The target is a bacterial BD-FAE-like domain-containing protein, possibly just one domain of it.

Target sequence: MSYDIKVEDVEYIRHAGAPLLARLYRPQGTGPFPIMVELHGGAWCRSDRLADKVIHEPLARSGVIVAAPDWRQPPVAPYPASFQDIHYAIRWLKARANDLGSRPDMVGSMGN

The site is a broad, mostly hydrophobic surface made up of the target's C-terminal strand and the helices, strands and loops around it. The starting design is a 78-residue minibinder.

Starting sequence: EEDELLEALEILLEALEKFYEESENNDSDAESFREFMEEFSDKFPKHKDKDGFKFFFGFFPDDDDDEEIEKFLKRFFN

Folding the sequences together gives this model.
């Protein structure tokens, strides 16, 4: 099954007036679709366009809501700010899963 | 490398296809999705074994799964 997708940025938290966004790649169609939180590390951190082409868009076309959050990193804030932001993003997505066309019990994450 | 990510994507897409086949027969639910995430994680031996290129997968089906989220994130940031 191949789905059309819509891409949007959503604010999931705000620190001292500065928003953090998550990019959502949303399959269009009858759900529920699982949510996969994709965390960039290593080879793909250099280019959003390559990650979009290789991971995000193909997953979304296959019926997965892909969420790619931004998070605080040094020098903006030292560890564990990054850990805390991603943890919150996962909880934020679970809380809104039904509204996103998913379910709170269908949320997972991947990273490298 | 890009080839390793494409291989990982193929494995993930195959697992998703099986998940959707089972969902048509049994309704989509957390248990079905959990089973696919576990099966998928088990089928990733080449990418887990190597050279600093590791995929980490987590599944968070419960209302109070903070402990599992923290465990997953500790692996990702370690």
């Amino acid at each position: 099954m191949s789905y059309d997708i819509k891409v949007e940025d959503v604010e999931y938290i705000r620190h001292a007036g500065a928003p953090l966004l998550a990019r959502l790649y949303r399959p269009q169609g009858t759900g529920p679709f699982p949510i996969m939180v994709e965390l960039h590390g290593g080879a793909w951190c250099r280019s959003d366009r390559l990650a979009d082409k290789v991971i995000h868009e193909p997953l979304a076309r296959s019926g997965v809501i892909v969420a790619a959050p931004d998070w605080r990193q040094p020098p903006v804030a030292p560890y564990p700010a990054s850990f805390q932001d991603i943890h919150y993003a996962i909880r934020w997505l679970k809380a809104r899963a039904n509204d996103l066309g998913s379910r709170p019990d269908m949320v997972g994450s991947m990273g490298n | 490398e890009e080839d390793e990510l494409l291989e990982a994507l193929e494995i993930l897409l195959e697992a998703l296809e099986k998940f959707y086949e089972e969902s048509e027969n049994n309704d989509s639910d957390a248990e079905s999705f959990r089973e696919f995430m576990e099966e998928f994680s088990d089928k990733f031996p080449k990418h887990k074994d190597k050279d600093g290129f590791k995929f980490f997968f987590g599944f968070f089906p419960d209302d109070d799964d903070d402990e599992e989220i923290e465990k997953f994130l500790k692996r990702f940031f370690n």

Binder helix 1 lies along the target from L50 to V64, and helix 2 covers target P34, M36 and M106. A short binder strand pairs with target S109 and G111, while helix 3 follows the target helix bearing F83, H87 and K94. Structures and outcomes alike come from computer prediction, with nothing measured in a lab.

The modeled complex suggests that E1Y+L5W, versus the starting design, does not change binding. Binder Y1 hydrogen-bonds to target D48 and rests on L50, where the glutamate had no lasting partner. Binder position 5 trades target W44 for H40 and V54. The new contacts bring no net benefit, and the start remains the working design.

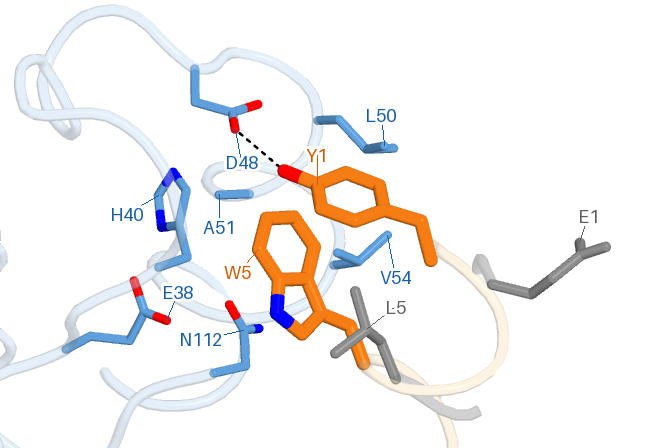
E1Y+L5W near target H40, D48, L50 and V54, with old side chains gray, new ones orange and target residues blue. Throughout, dashed lines are the polar contacts of just the one model drawn; the description keeps to bonds found in a majority of the models.

My guess is that Y20W+G58Q leaves predicted binding unchanged. Binder W20 gives up the tyrosine's hydrogen bond to the target G63 backbone and leans on target P34 instead. Binder Q58 still pairs with target S109, a backbone interaction that evidently does not require glycine.

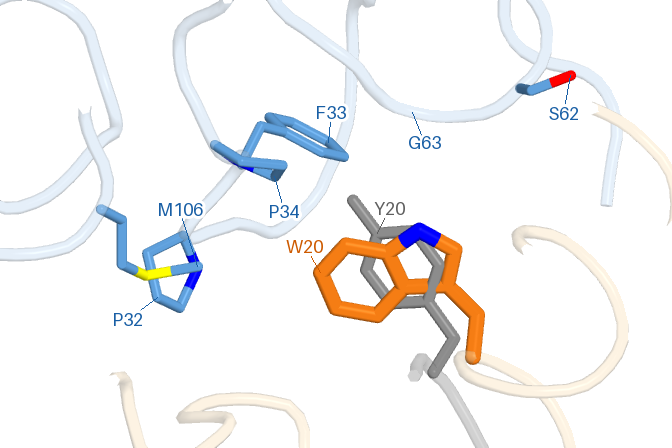
Y20W beside target P34, S62 and G63.

F33W+F72R is likely a wash. Binder W33 covers target P34 and M106 as the phenylalanine did. In helix 3, binder F72 sat against target L39, S109 and M110, whereas arginine only grazes S109. The contacts do not make clear why that loss is tolerated.

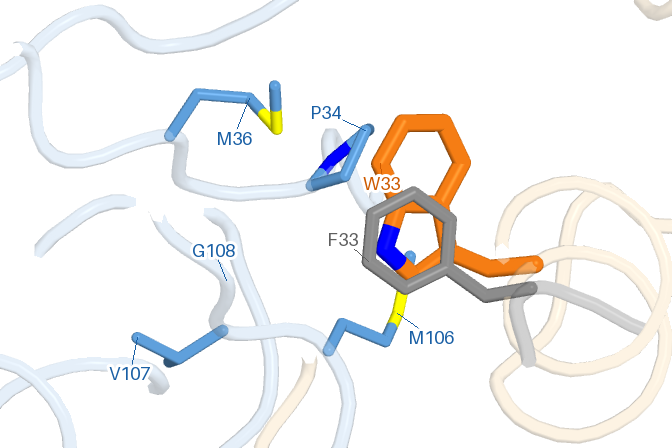
F33W beside target P34, M36 and M106.

The model suggests that F40L+F60Y greatly tightens binding. In the loop after the binder strand, Y60 keeps the phenylalanine's packing against target I90, G108 and S109 and its backbone hydrogen bonds with K94 and V107. It adds packing against target V107 and a hydrogen bond to S109. Binder L40, in helix 2, brushes target M36, where F40 made no consistent contact. A hydroxyl finding a partner on an already seated ring is a plausible cause, though neither substitution is tested alone. This mutant becomes the working design.

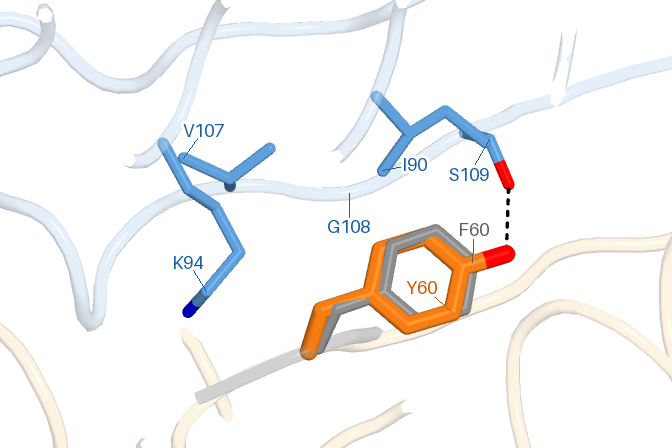
F60Y among target I90, K94, V107 and S109.

I expect L13M+P61G to leave binding where the new working design has it. In helix 1, binder L13 only skimmed target P58 and S62, and the longer methionine settles against L59 and S62. Binder loop position 61 stays at the fringe of target K94 and D105. Binder F19 loses target M106, perhaps offsetting the added packing.

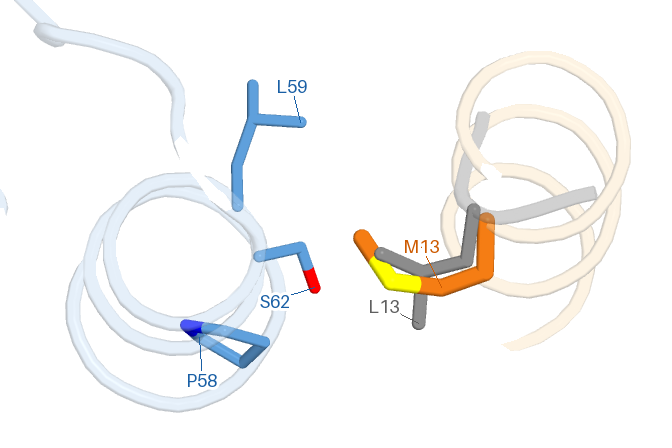
L13M beside target P58, L59 and S62.

Y20V+A30F is likely a large setback. Valine at binder position 20 cannot make the tyrosine's hydrogen bond to target G63 and hardly reaches M1 and S62. Binder F30 meets target D105 just as alanine did. Since the earlier tryptophan mutant lost the same bond without penalty, the cause may be the missing aromatic bulk at 20, the extra bulk at 30, or both.

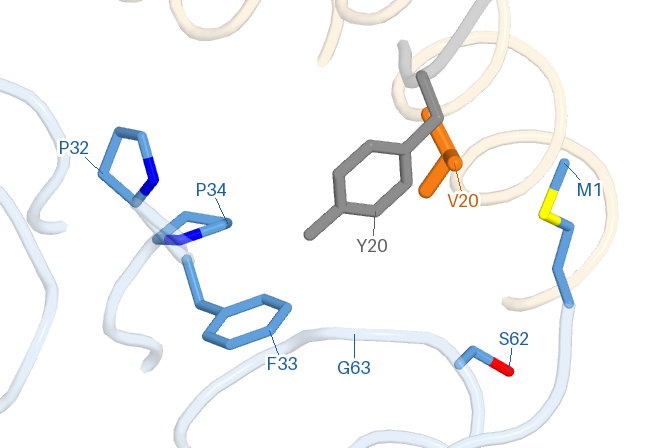
Y20V near target M1, S62 and G63.

The modeled complex suggests that F33L+D65Y loosens binding sharply. Binder F33 spanned target P34, M106, V107 and G108, but leucine retains only M106. Binder Y65 lies against target R91 and K94, giving up the aspartate's salt bridge to K94. Thinner hydrophobic cover and the lost charge pair could each contribute.

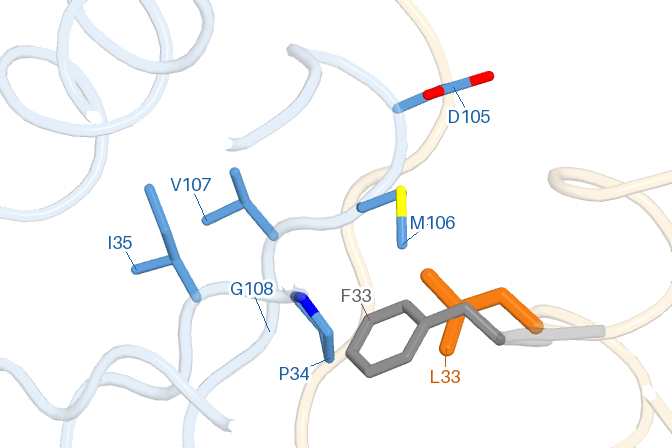
F33L near target P34, M106, V107 and G108.

My guess is that F57V+P61V strengthens predicted binding. Binder V57 rests on target M110 as the phenylalanine did, and V61, like the proline, only brushes target K94 and D105. Elsewhere, binder F44 gains target M110 and binder F76 gains target G111. Valine's preference for strands may steady the pairing, but the contacts do not settle the cause or which substitution matters. Both join the working design.

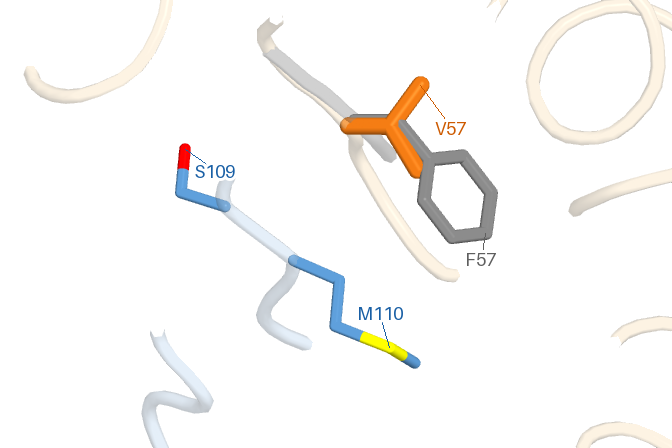
F57V beside target S109 and M110.

E14A+L16V is likely neutral against this updated design. Both sit in binder helix 1, where position 14 has no regular target partner before or after. Binder V16 keeps the leucine's contacts with target S62 and V64, so a shorter hydrophobic side chain seems sufficient.

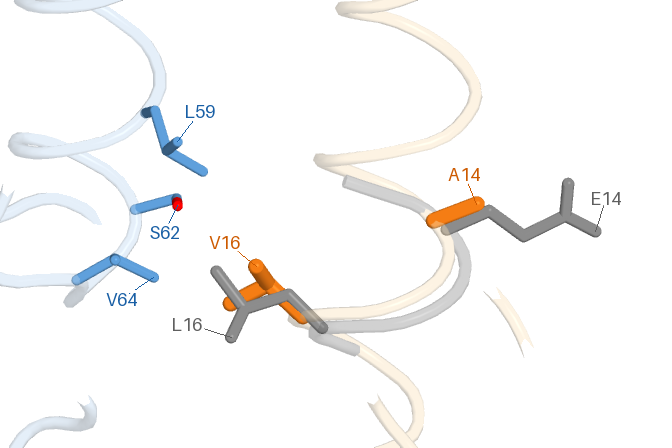
E14A+L16V with target L59, S62 and V64.

The model suggests that L5M+D29Y does not alter binding. Binder M5 keeps the leucine's hold on target L50, V54 and I55 and adds A51. In helix 2, binder Y29 loses the aspartate's salt bridge to target R103, but stays against R103 and M106 and reaches P32. Extra packing may make up for the charge pair.

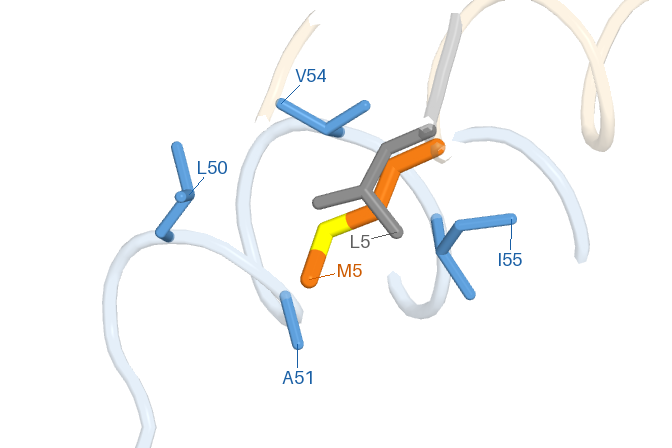
L5M among target L50, A51, V54 and I55.

I expect L5M+L16V to leave binding unchanged. Methionine again adds target A51 to the leucine's contacts, and valine preserves those with target S62 and V64. This face of binder helix 1 appears to accept conservative hydrophobic swaps without gaining from them.

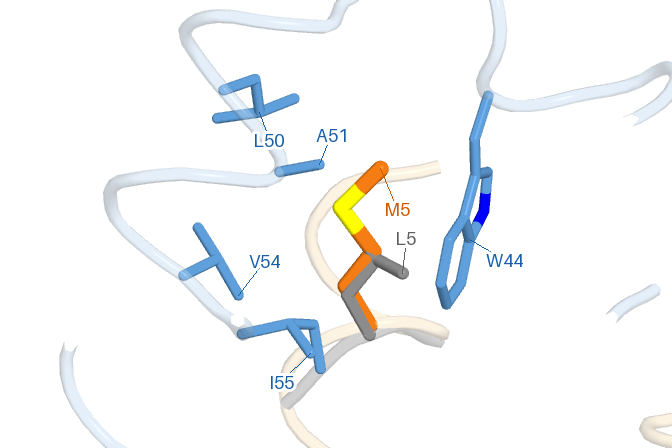
L5M near target W44, L50, A51 and V54.

F33S+L73Y is likely a major setback. The small, polar serine at binder position 33 abandons target P34, M106, V107 and G108. In helix 3, binder Y73 keeps target F83 and I86, loses H87, and gains Y79 and a hydrogen bond to S82. As in the F33L mutant, uncovering the hydrophobic patch is a probable cause, although the tyrosine may also fit poorly.

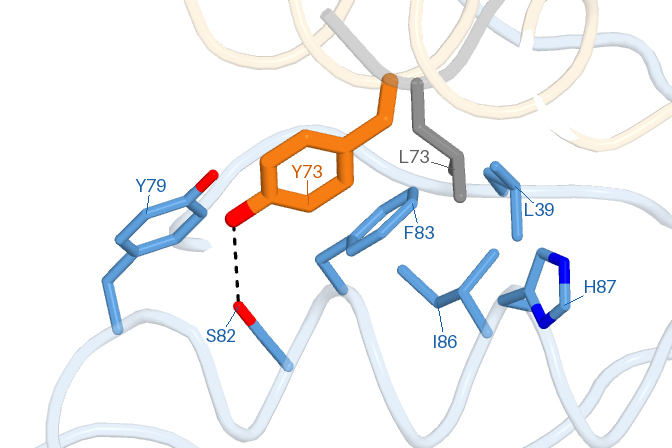
L73Y among target Y79, S82, F83 and I86.

The modeled complex suggests that D62Q+E70D loosens binding. Binder loop residue 62 loses its backbone hydrogen bond to target K94 and is left in glancing contact. Binder D70 stays on target F83 and adds a hydrogen bond to H87. A shift in the loop may cost more than that new bond returns.

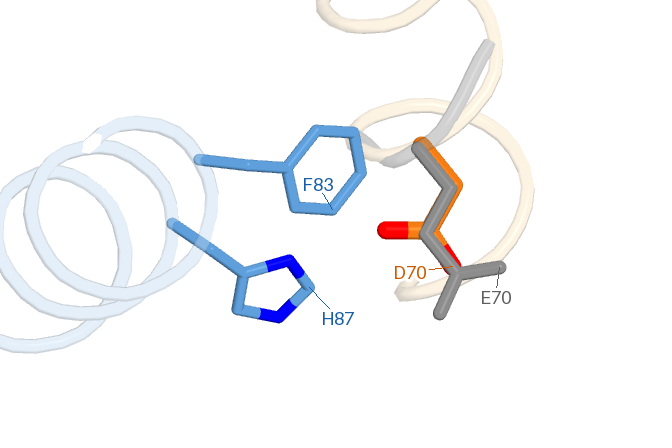
E70D beside target F83 and H87.

My guess is that L9P+D65S greatly weakens predicted binding. Binder position 9 moves from target P58 to V54, while binder L5 and L6 lose target I55 and V54, respectively, consistent with proline distorting helix 1. Binder S65 scarcely reaches target K94 and cannot replace the aspartate's salt bridge. Either change could be responsible.

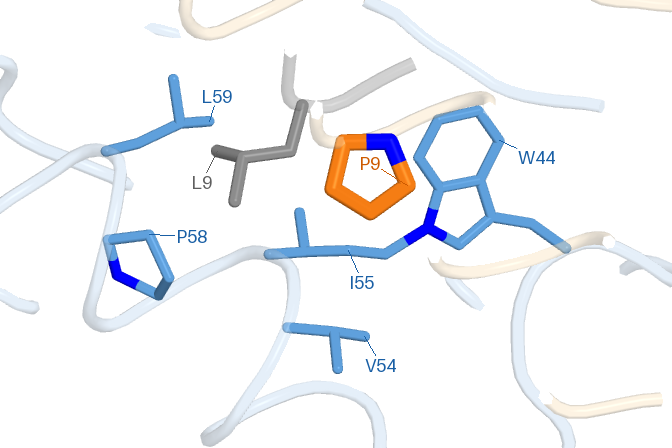
L9P near target V54, I55 and P58.

A30L+E70L is likely a setback. Binder position 30 still meets target D105 and position 70 still meets target F83, but binder F33 slips off target G108. As with A30F, a larger residue may nudge helix 2 out of place, though removing the glutamate's charge could also matter.

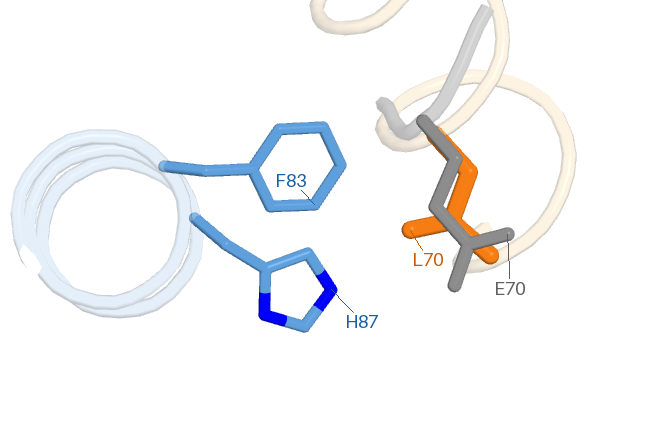
E70L beside target F83 and H87.

The model suggests that L5M+F77L leaves binding about the same. Binder M5 adds target H40 and A51 to the leucine's contacts. At the end of helix 3, binder L77 loses the ring's reach to target Y79 but keeps S82, F83 and I86, which may be enough.

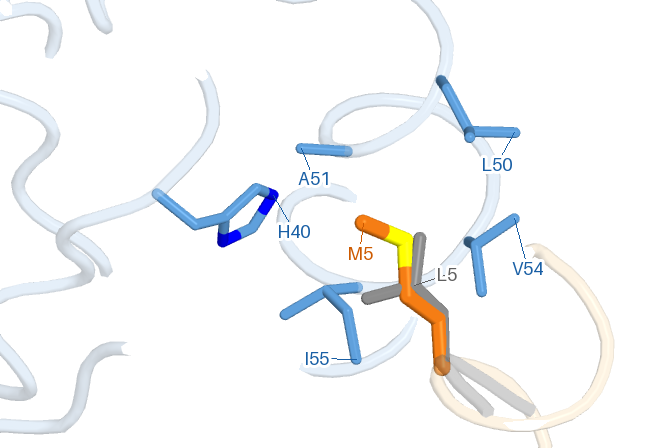
L5M near target H40, L50, A51 and V54.

The best design overall carries F40L+F57V+F60Y+P61V. It is predicted to bind far better than the start, with a confidently modeled interface.

Final sequence: EEDELLEALEILLEALEKFYEESENNDSDAESFREFMEELSDKFPKHKDKDGFKFFVGFYVDDDDDEEIEKFLKRFFN

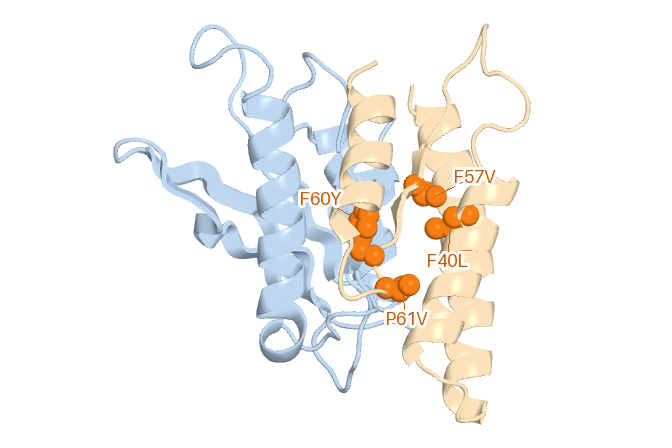
The whole final complex, with the target pale blue, the binder pale orange and the side chains that differ from the start as orange spheres.

The predictions favor a binder that pairs its backbone with the target strand from V107 to G111, through binder positions 56, 58 and 60, and covers both flanks with hydrophobic side chains. The favored binder residues include tyrosine at 60, able to pack and hydrogen-bond, and valine at 57, each tested only with its companion, L40 or V61. On one flank, they favor a large aromatic at binder 33 over target P34 and M106, another at binder 20, a small residue at 30, and hydrophobic residues at 5, 9, 12 and 16. On the other, binder I69, L73, F76 and F77 supply packing, while binder D65 and the backbone of D62 hold target K94.

Because the substitutions come in pairs, the cautions are inferences. The predictions argue against shrinking binder 20 or 33, enlarging 30, putting proline within helix 1, or giving up the polar bonds to target K94. Extra contacts at binder 1, 5 or 13 bring no evident gain.